# Reshaping a minibinder against arsenate reductase

The patch of arsenate reductase covered by this binder consisted of an alanine-rich helix, the loop after it, part of a neighbouring helix and a charged turn off to one side. The binder, a miniprotein of 78 residues, lay across it with two helices.

Target sequence: MSDVTIYHNPRCSKSRETLELLRSRGVEPTVVEYLKTPPGAAELSAILAKLGKAPRDITRAKEAAEAGIAKDLDGVALITALSAHPAAIERPIVVKGDRARVGRPPESVLDLL

Starting binder: SFSNLSPRERRERLREVQRRLALIKRFRRDADAAFKEQMREAKSSAKKAELREGMANLEEKFRRMIRRAKEEIRELSR

All structures and binding changes here were computed, and none was measured. Each mutant carried one or two substitutions in the binder and was compared with the incumbent, the best design up to that point.

## Alanine 34 to glycine, arginine 68 to histidine

This double mutation was predicted to compromise affinity severely. On the binder's first helix, Ala34 had grazed target Val76, while on the second, Arg68 had formed a salt bridge with target Asp98. The mutant could not be placed reliably. Glycine's tendency to loosen helices or the lost charge could have been responsible.

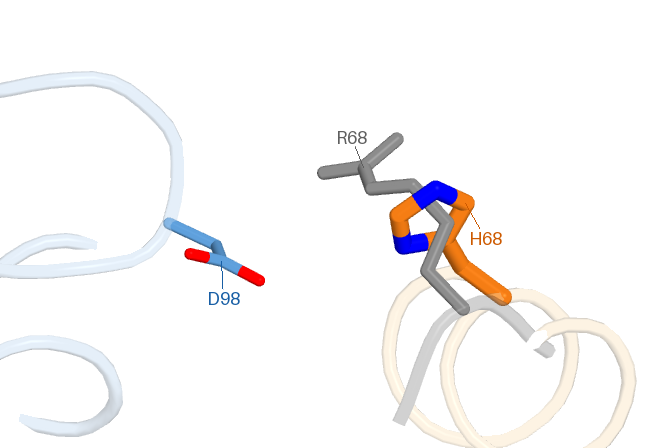
Arginine 68 to histidine near target Asp98, with the old side chain gray, the new one orange and the target blue. Dashes in these pictures mark polar contacts in a single prediction; only those that persist from model to model count as bonds in the text.

## Arginine 13 to glutamate, arginine 20 to histidine

Under these substitutions, predicted binding was worse, with no dependable pose. Binder Arg13 had sat against the like-charged target Arg99, so glutamate might have suited that spot. Binder Arg20, however, had touched target Ala49, Lys50 and Asp98 and hydrogen-bonded to the last one's backbone, a reach that histidine may have lacked.

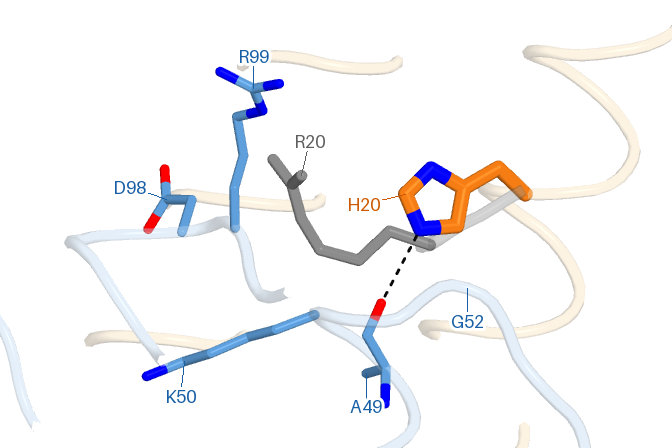
Arginine 20 to histidine, with target Ala49, Lys50, Asp98 and Arg99.

## Arginine 19 to threonine, arginine 68 to methionine

This pair appeared highly detrimental to modelled binding and left the pose uncertain. Binder Arg19 had rested on target Gly52. Threonine is shorter and less comfortable in a helix, and methionine cannot form a salt bridge with target Asp98, so either substitution could have hurt.

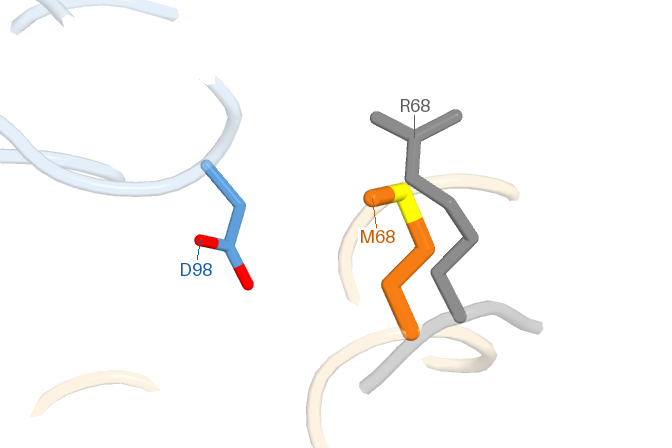
Arginine 68 to methionine beside target Asp98.

## Arginine 20 to lysine, phenylalanine 62 to histidine

The double mutation lowered predicted affinity, and no clear pose emerged. Lysine kept the charge of binder Arg20 but offered fewer ways to hydrogen-bond. Histidine put a smaller, more polar ring where binder Phe62 had met target Ser45. Their effects could not be separated.

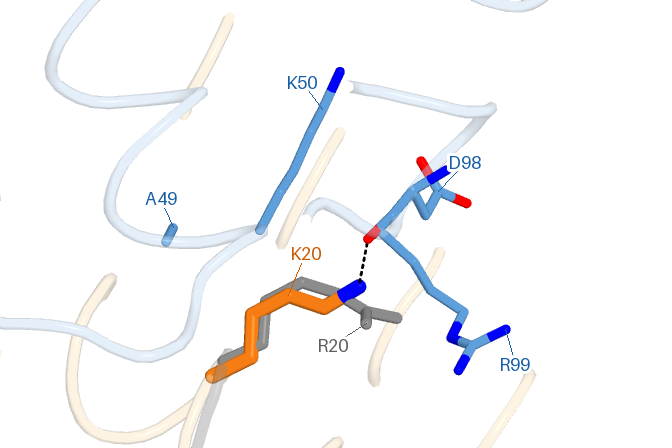
Arginine 20 to lysine, with target Ala49, Lys50, Asp98 and Arg99.

## Leucine 58 to isoleucine

With leucine 58 changed to isoleucine, predicted binding was far better, and this mutant replaced the starting design as incumbent. On the second helix, leucine had touched target Ala42, whereas isoleucine reached target Glu43 as well.

The whole binder also shifted. Its Asp30, Ala31 and Ala34 gained contacts with target Ile79, Ala42 and Ala41, respectively. Target Arg99 lost both its salt bridge to binder Glu16 and its awkward proximity to binder Arg13. Moving a side-chain branch closer to the backbone may thus have helped by reseating both helices.

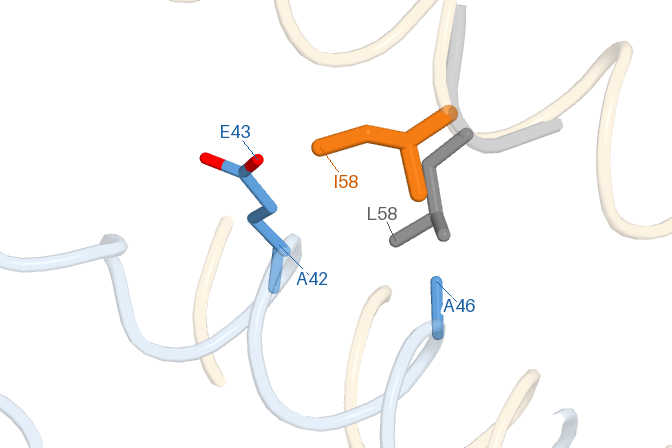
Leucine 58 to isoleucine near target Ala42, Glu43 and Ala46, with the old binder laid onto the new pose.

## Phenylalanine 27 to tyrosine

Phenylalanine 27 to tyrosine appeared beneficial to computed binding and was carried forward. This first-helix ring still nestled among target Ser45, Leu48, Ala49, Pro55 and Ile79, and its new hydroxyl hydrogen-bonded to the backbone of target Lys53. The gain probably came from adding a polar anchor without giving up hydrophobic packing.

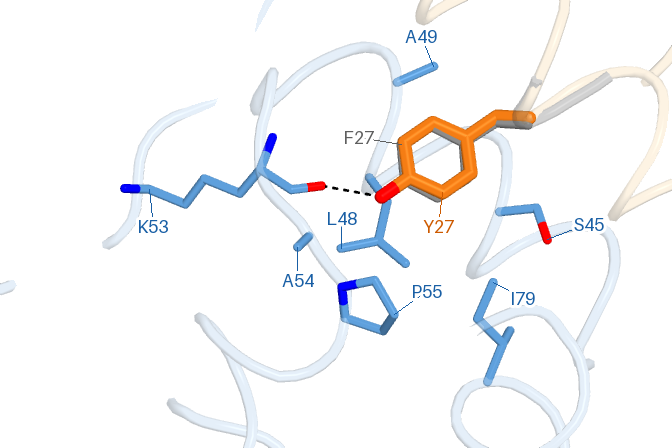
Phenylalanine 27 to tyrosine among target Ser45, Leu48, Ala49, Lys53, Pro55 and Ile79.

## Arginine 26 to serine

The arginine 26 to serine mutation was predicted to spare affinity, and the incumbent stayed. Although next to binder Tyr27, neither side chain made lasting contact with the target. Consecutive residues in a helix point about 100 degrees apart, so neighbours can have very different roles.

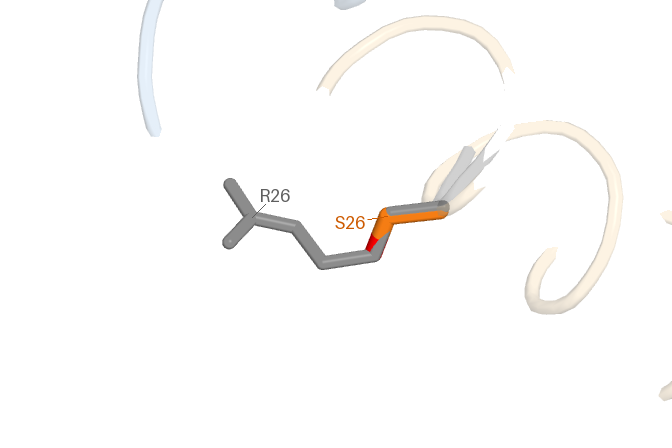
Arginine 26 to serine, with no target residue near enough to draw.

## Tyrosine 27 to glutamine

Under tyrosine 27 to glutamine, modelled binding was far worse, and the binder had no reliable placement. Glutamine can hydrogen-bond, but it presumably could not replace the broad ring that had covered target Leu48, Pro55 and Ile79.

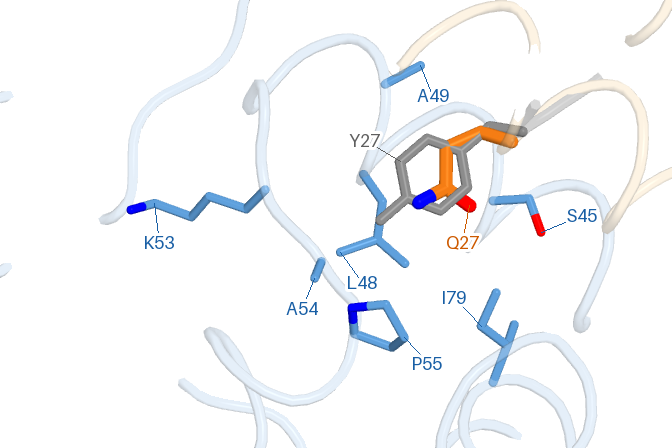
Tyrosine 27 to glutamine, with target Leu48, Lys53, Pro55 and Ile79.

## Glutamine 38 to glutamate, lysine 61 to serine

Together these appeared beneficial to predicted binding, and both joined the incumbent. Binder Gln38 had lacked a steady partner, but Glu38 hydrogen-bonded to the backbone of target Ala41. That residue begins a helix, where exposed amide groups tend to welcome a negative charge.

Meanwhile, binder Lys61 had been close to the positive target Lys50, and Ser61 instead hydrogen-bonded to target Asp98. Binder Ala34 and Phe62 also picked up target Ala42 and Ala49, respectively. Either substitution, or both, could have supplied the gain.

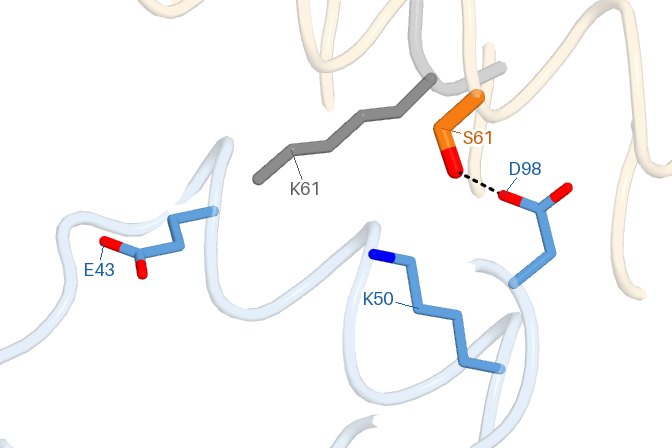
Lysine 61 to serine, with target Glu43, Lys50 and Asp98.

## Leucine 23 to glutamate, arginine 64 to lysine

This double mutation sharply reduced computed affinity and left the pose unresolved. Binder Leu23 had lain against target Gly52, and binder Arg64 had formed a salt bridge with target Asp98. Since lysine preserved the charge, pressing glutamate against the glycine loop seemed the likelier problem, though it was not tested alone.

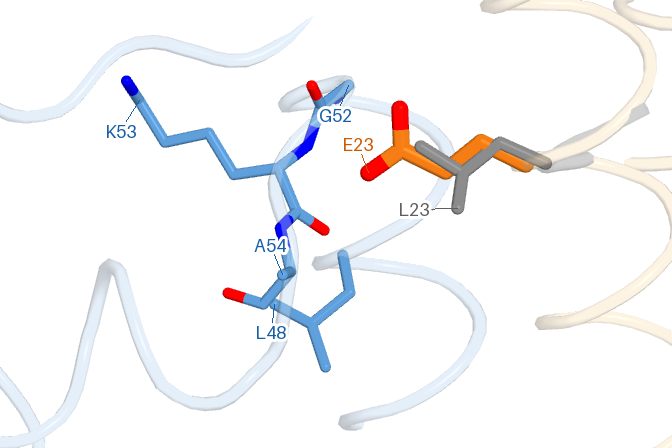
Leucine 23 to glutamate, overlaid on the earlier pose near target Leu48, Gly52, Lys53 and Ala54.

## Isoleucine 24 to leucine

Under isoleucine 24 to leucine, predicted binding was essentially unaffected. Both hydrophobic side chains only brushed target Ala49. Binder Glu38 gained a hydrogen bond to the backbone of target Ala42, but the mutant did not displace the incumbent.

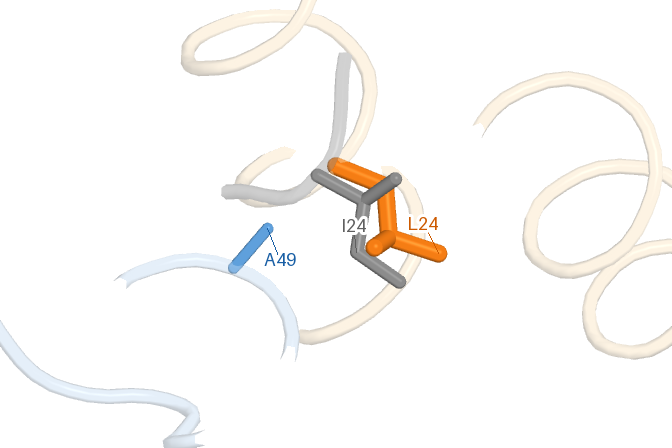
Isoleucine 24 to leucine beside target Ala49.

## Leucine 23 to asparagine, methionine 65 to arginine

These substitutions appeared strongly detrimental to modelled binding. Binder Met65 had lain across target Ala49, Lys50 and Asp98. The mutant adopted a different pose, in which its Arg65 formed a salt bridge with target Glu20 and its Asn23 had no consistent partner. Making two hydrophobic contact residues polar may have undermined the original fit.

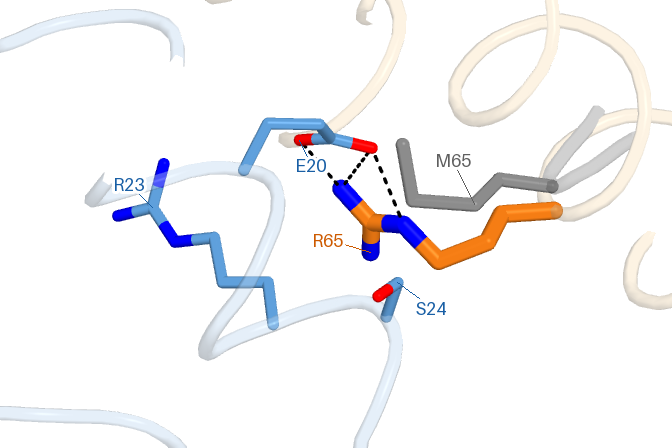
Methionine 65 to arginine near target Glu20, Arg23 and Ser24, with the old binder laid onto the new pose.

## Serine 61 to threonine

The serine 61 to threonine mutation left predicted affinity about the same and was not kept. Threonine skimmed target Lys50 and Asp98 without serine's hydrogen bond, and binder Glu38 lost its bond to target Ala41. Neither bond, it seemed, was indispensable.

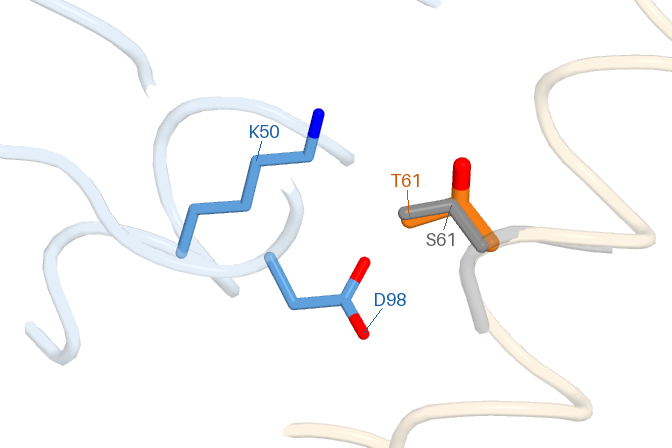
Serine 61 to threonine, with target Lys50 and Asp98.

## Arginine 68 to leucine

With arginine 68 changed to leucine, computed binding hardly moved, so the incumbent remained. The salt bridge to target Asp98 vanished, and leucine found no regular contact. Earlier mutants lacking this arginine had fared badly, but each carried another substitution. By now, binder Ser61 and Arg64 also engaged that aspartate, perhaps making the bridge redundant.

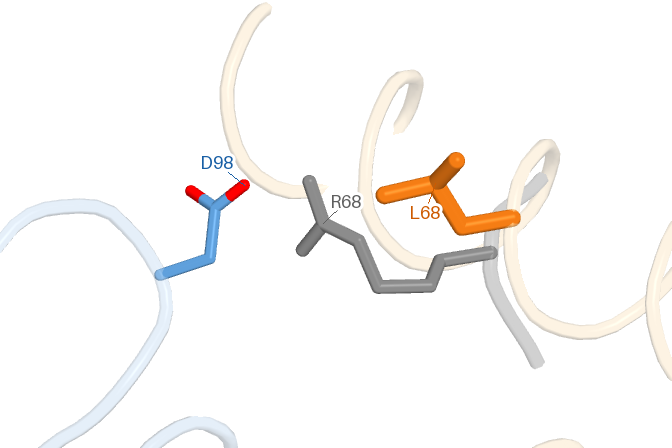
Arginine 68 to leucine near target Asp98.

## Tyrosine 27 to asparagine, serine 61 to arginine

This combination appeared very damaging to predicted binding and gave no trustworthy pose. Asparagine removed the ring from the hollow around target Leu48, as glutamine had, which might have been enough. Arginine also returned a positive charge to the vicinity of target Lys50.

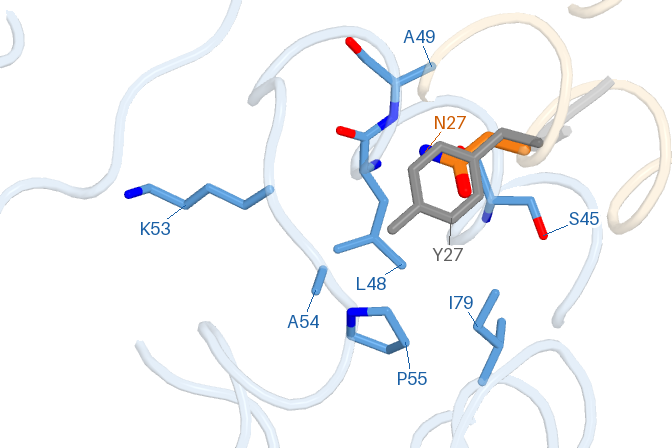
Tyrosine 27 to asparagine, overlaid on the earlier pose among target Leu48, Lys53, Pro55 and Ile79.

## Alanine 31 to aspartate

The alanine 31 to aspartate mutation was predicted to compromise affinity greatly, with no settled pose. On the first helix, the methyl group of binder Ala31 had fitted against target Ala42. Such a close approach probably left too little room, and too little water, for a charged group.

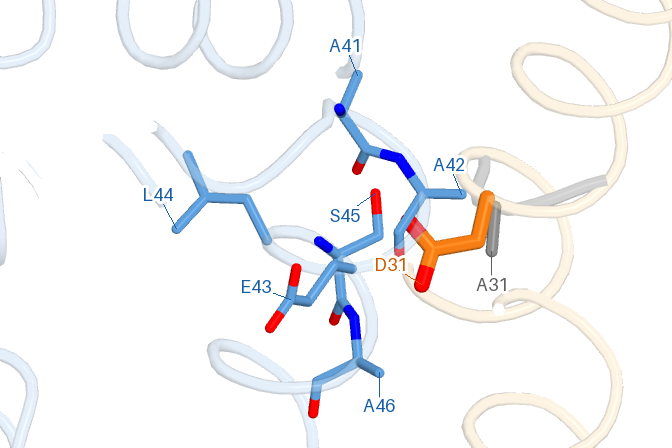
Alanine 31 to aspartate, overlaid on the earlier pose beside target Ala41 through Ala46.

## Glutamate 38 to phenylalanine

Under glutamate 38 to phenylalanine, modelled binding was worse. The ring only grazed target Ala41 and could not reproduce glutamate's hydrogen bond to its backbone, while binder Phe62 lost contact with target Ala49. A bulky hydrophobic group seemed a poor match for this polar helix tip.

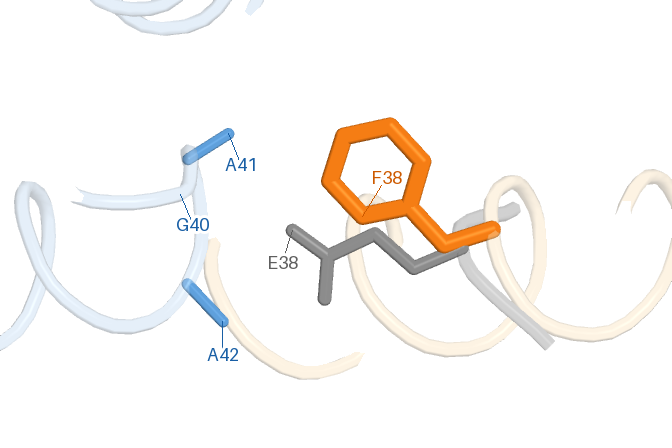
Glutamate 38 to phenylalanine, with target Gly40, Ala41 and Ala42.

## Tyrosine 27 to phenylalanine, methionine 65 to tyrosine

The pair appeared severely detrimental to computed binding, and the binder's position became uncertain. Reverting to phenylalanine removed the hydroxyl that had bonded to target Lys53. Yet earlier designs had docked with phenylalanine there, so a rigid tyrosine may also have fitted poorly where flexible methionine had met target Ala49 and Lys50.

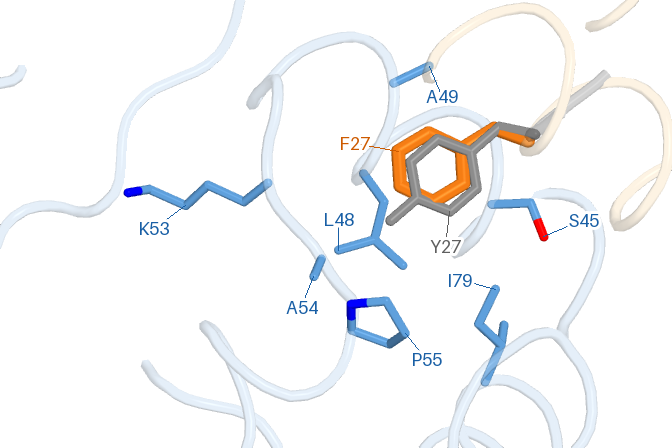
Tyrosine 27 to phenylalanine, overlaid on the earlier pose among target Leu48, Lys53, Pro55 and Ile79.

## Alanine 34 to lysine

The alanine 34 to lysine mutation weakened predicted affinity. Alanine had sat against target Ala41 and Ala42. Lysine kept the former, reached target Val76 and hydrogen-bonded to target Thr80. However, binder Glu38 lost its backbone partner and binder Phe62 left target Ala49, suggesting that the longer chain gained contacts at the expense of the surrounding fit.

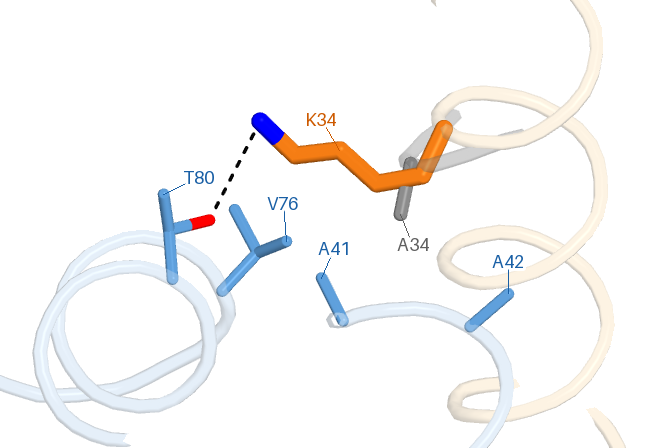
Alanine 34 to lysine, with target Ala41, Ala42, Val76 and Thr80.

## The final design and what the target favored

The best design combined leucine 58 to isoleucine, phenylalanine 27 to tyrosine, glutamine 38 to glutamate and lysine 61 to serine. It was predicted to bind far better than the start, with a confidently modelled interface.

Final binder: SFSNLSPRERRERLREVQRRLALIKRYRRDADAAFKEEMREAKSSAKKAELREGMANIEESFRRMIRRAKEEIRELSR

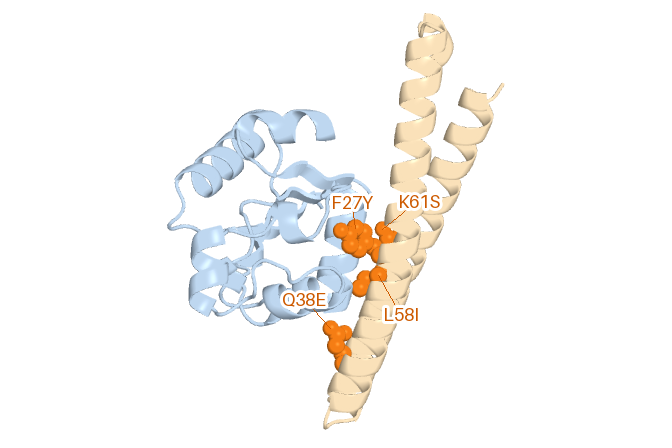
The final complex, with the target pale blue, the binder pale orange and the substituted side chains as orange spheres.

The predictions favored an aromatic anchor at binder position 27, preferably tyrosine, which covered the hydrophobic hollow and bonded to the backbone of target Lys53. Around target Ala41 and Ala42, they favored a snug fit from binder Ile58 and the small Ala31 and Ala34. Binder Leu23, Phe62 and Met65 completed the hydrophobic face, although these were only ever changed in double mutants.

At the edges, the preferred design put binder Glu38 at the target's helix tip, a small hydroxyl-bearing residue at position 61, and Arg64 against target Asp98. Binder positions 24, 26 and, in the later design, 68 tolerated the single substitutions tried. The predictions argued against losing the ring at 27, putting larger, charged residues at 31 or 34, or placing a hydrophobic ring at 38, and, less certainly, against polar residues at 23 or positive charge at 61 beside target Lys50.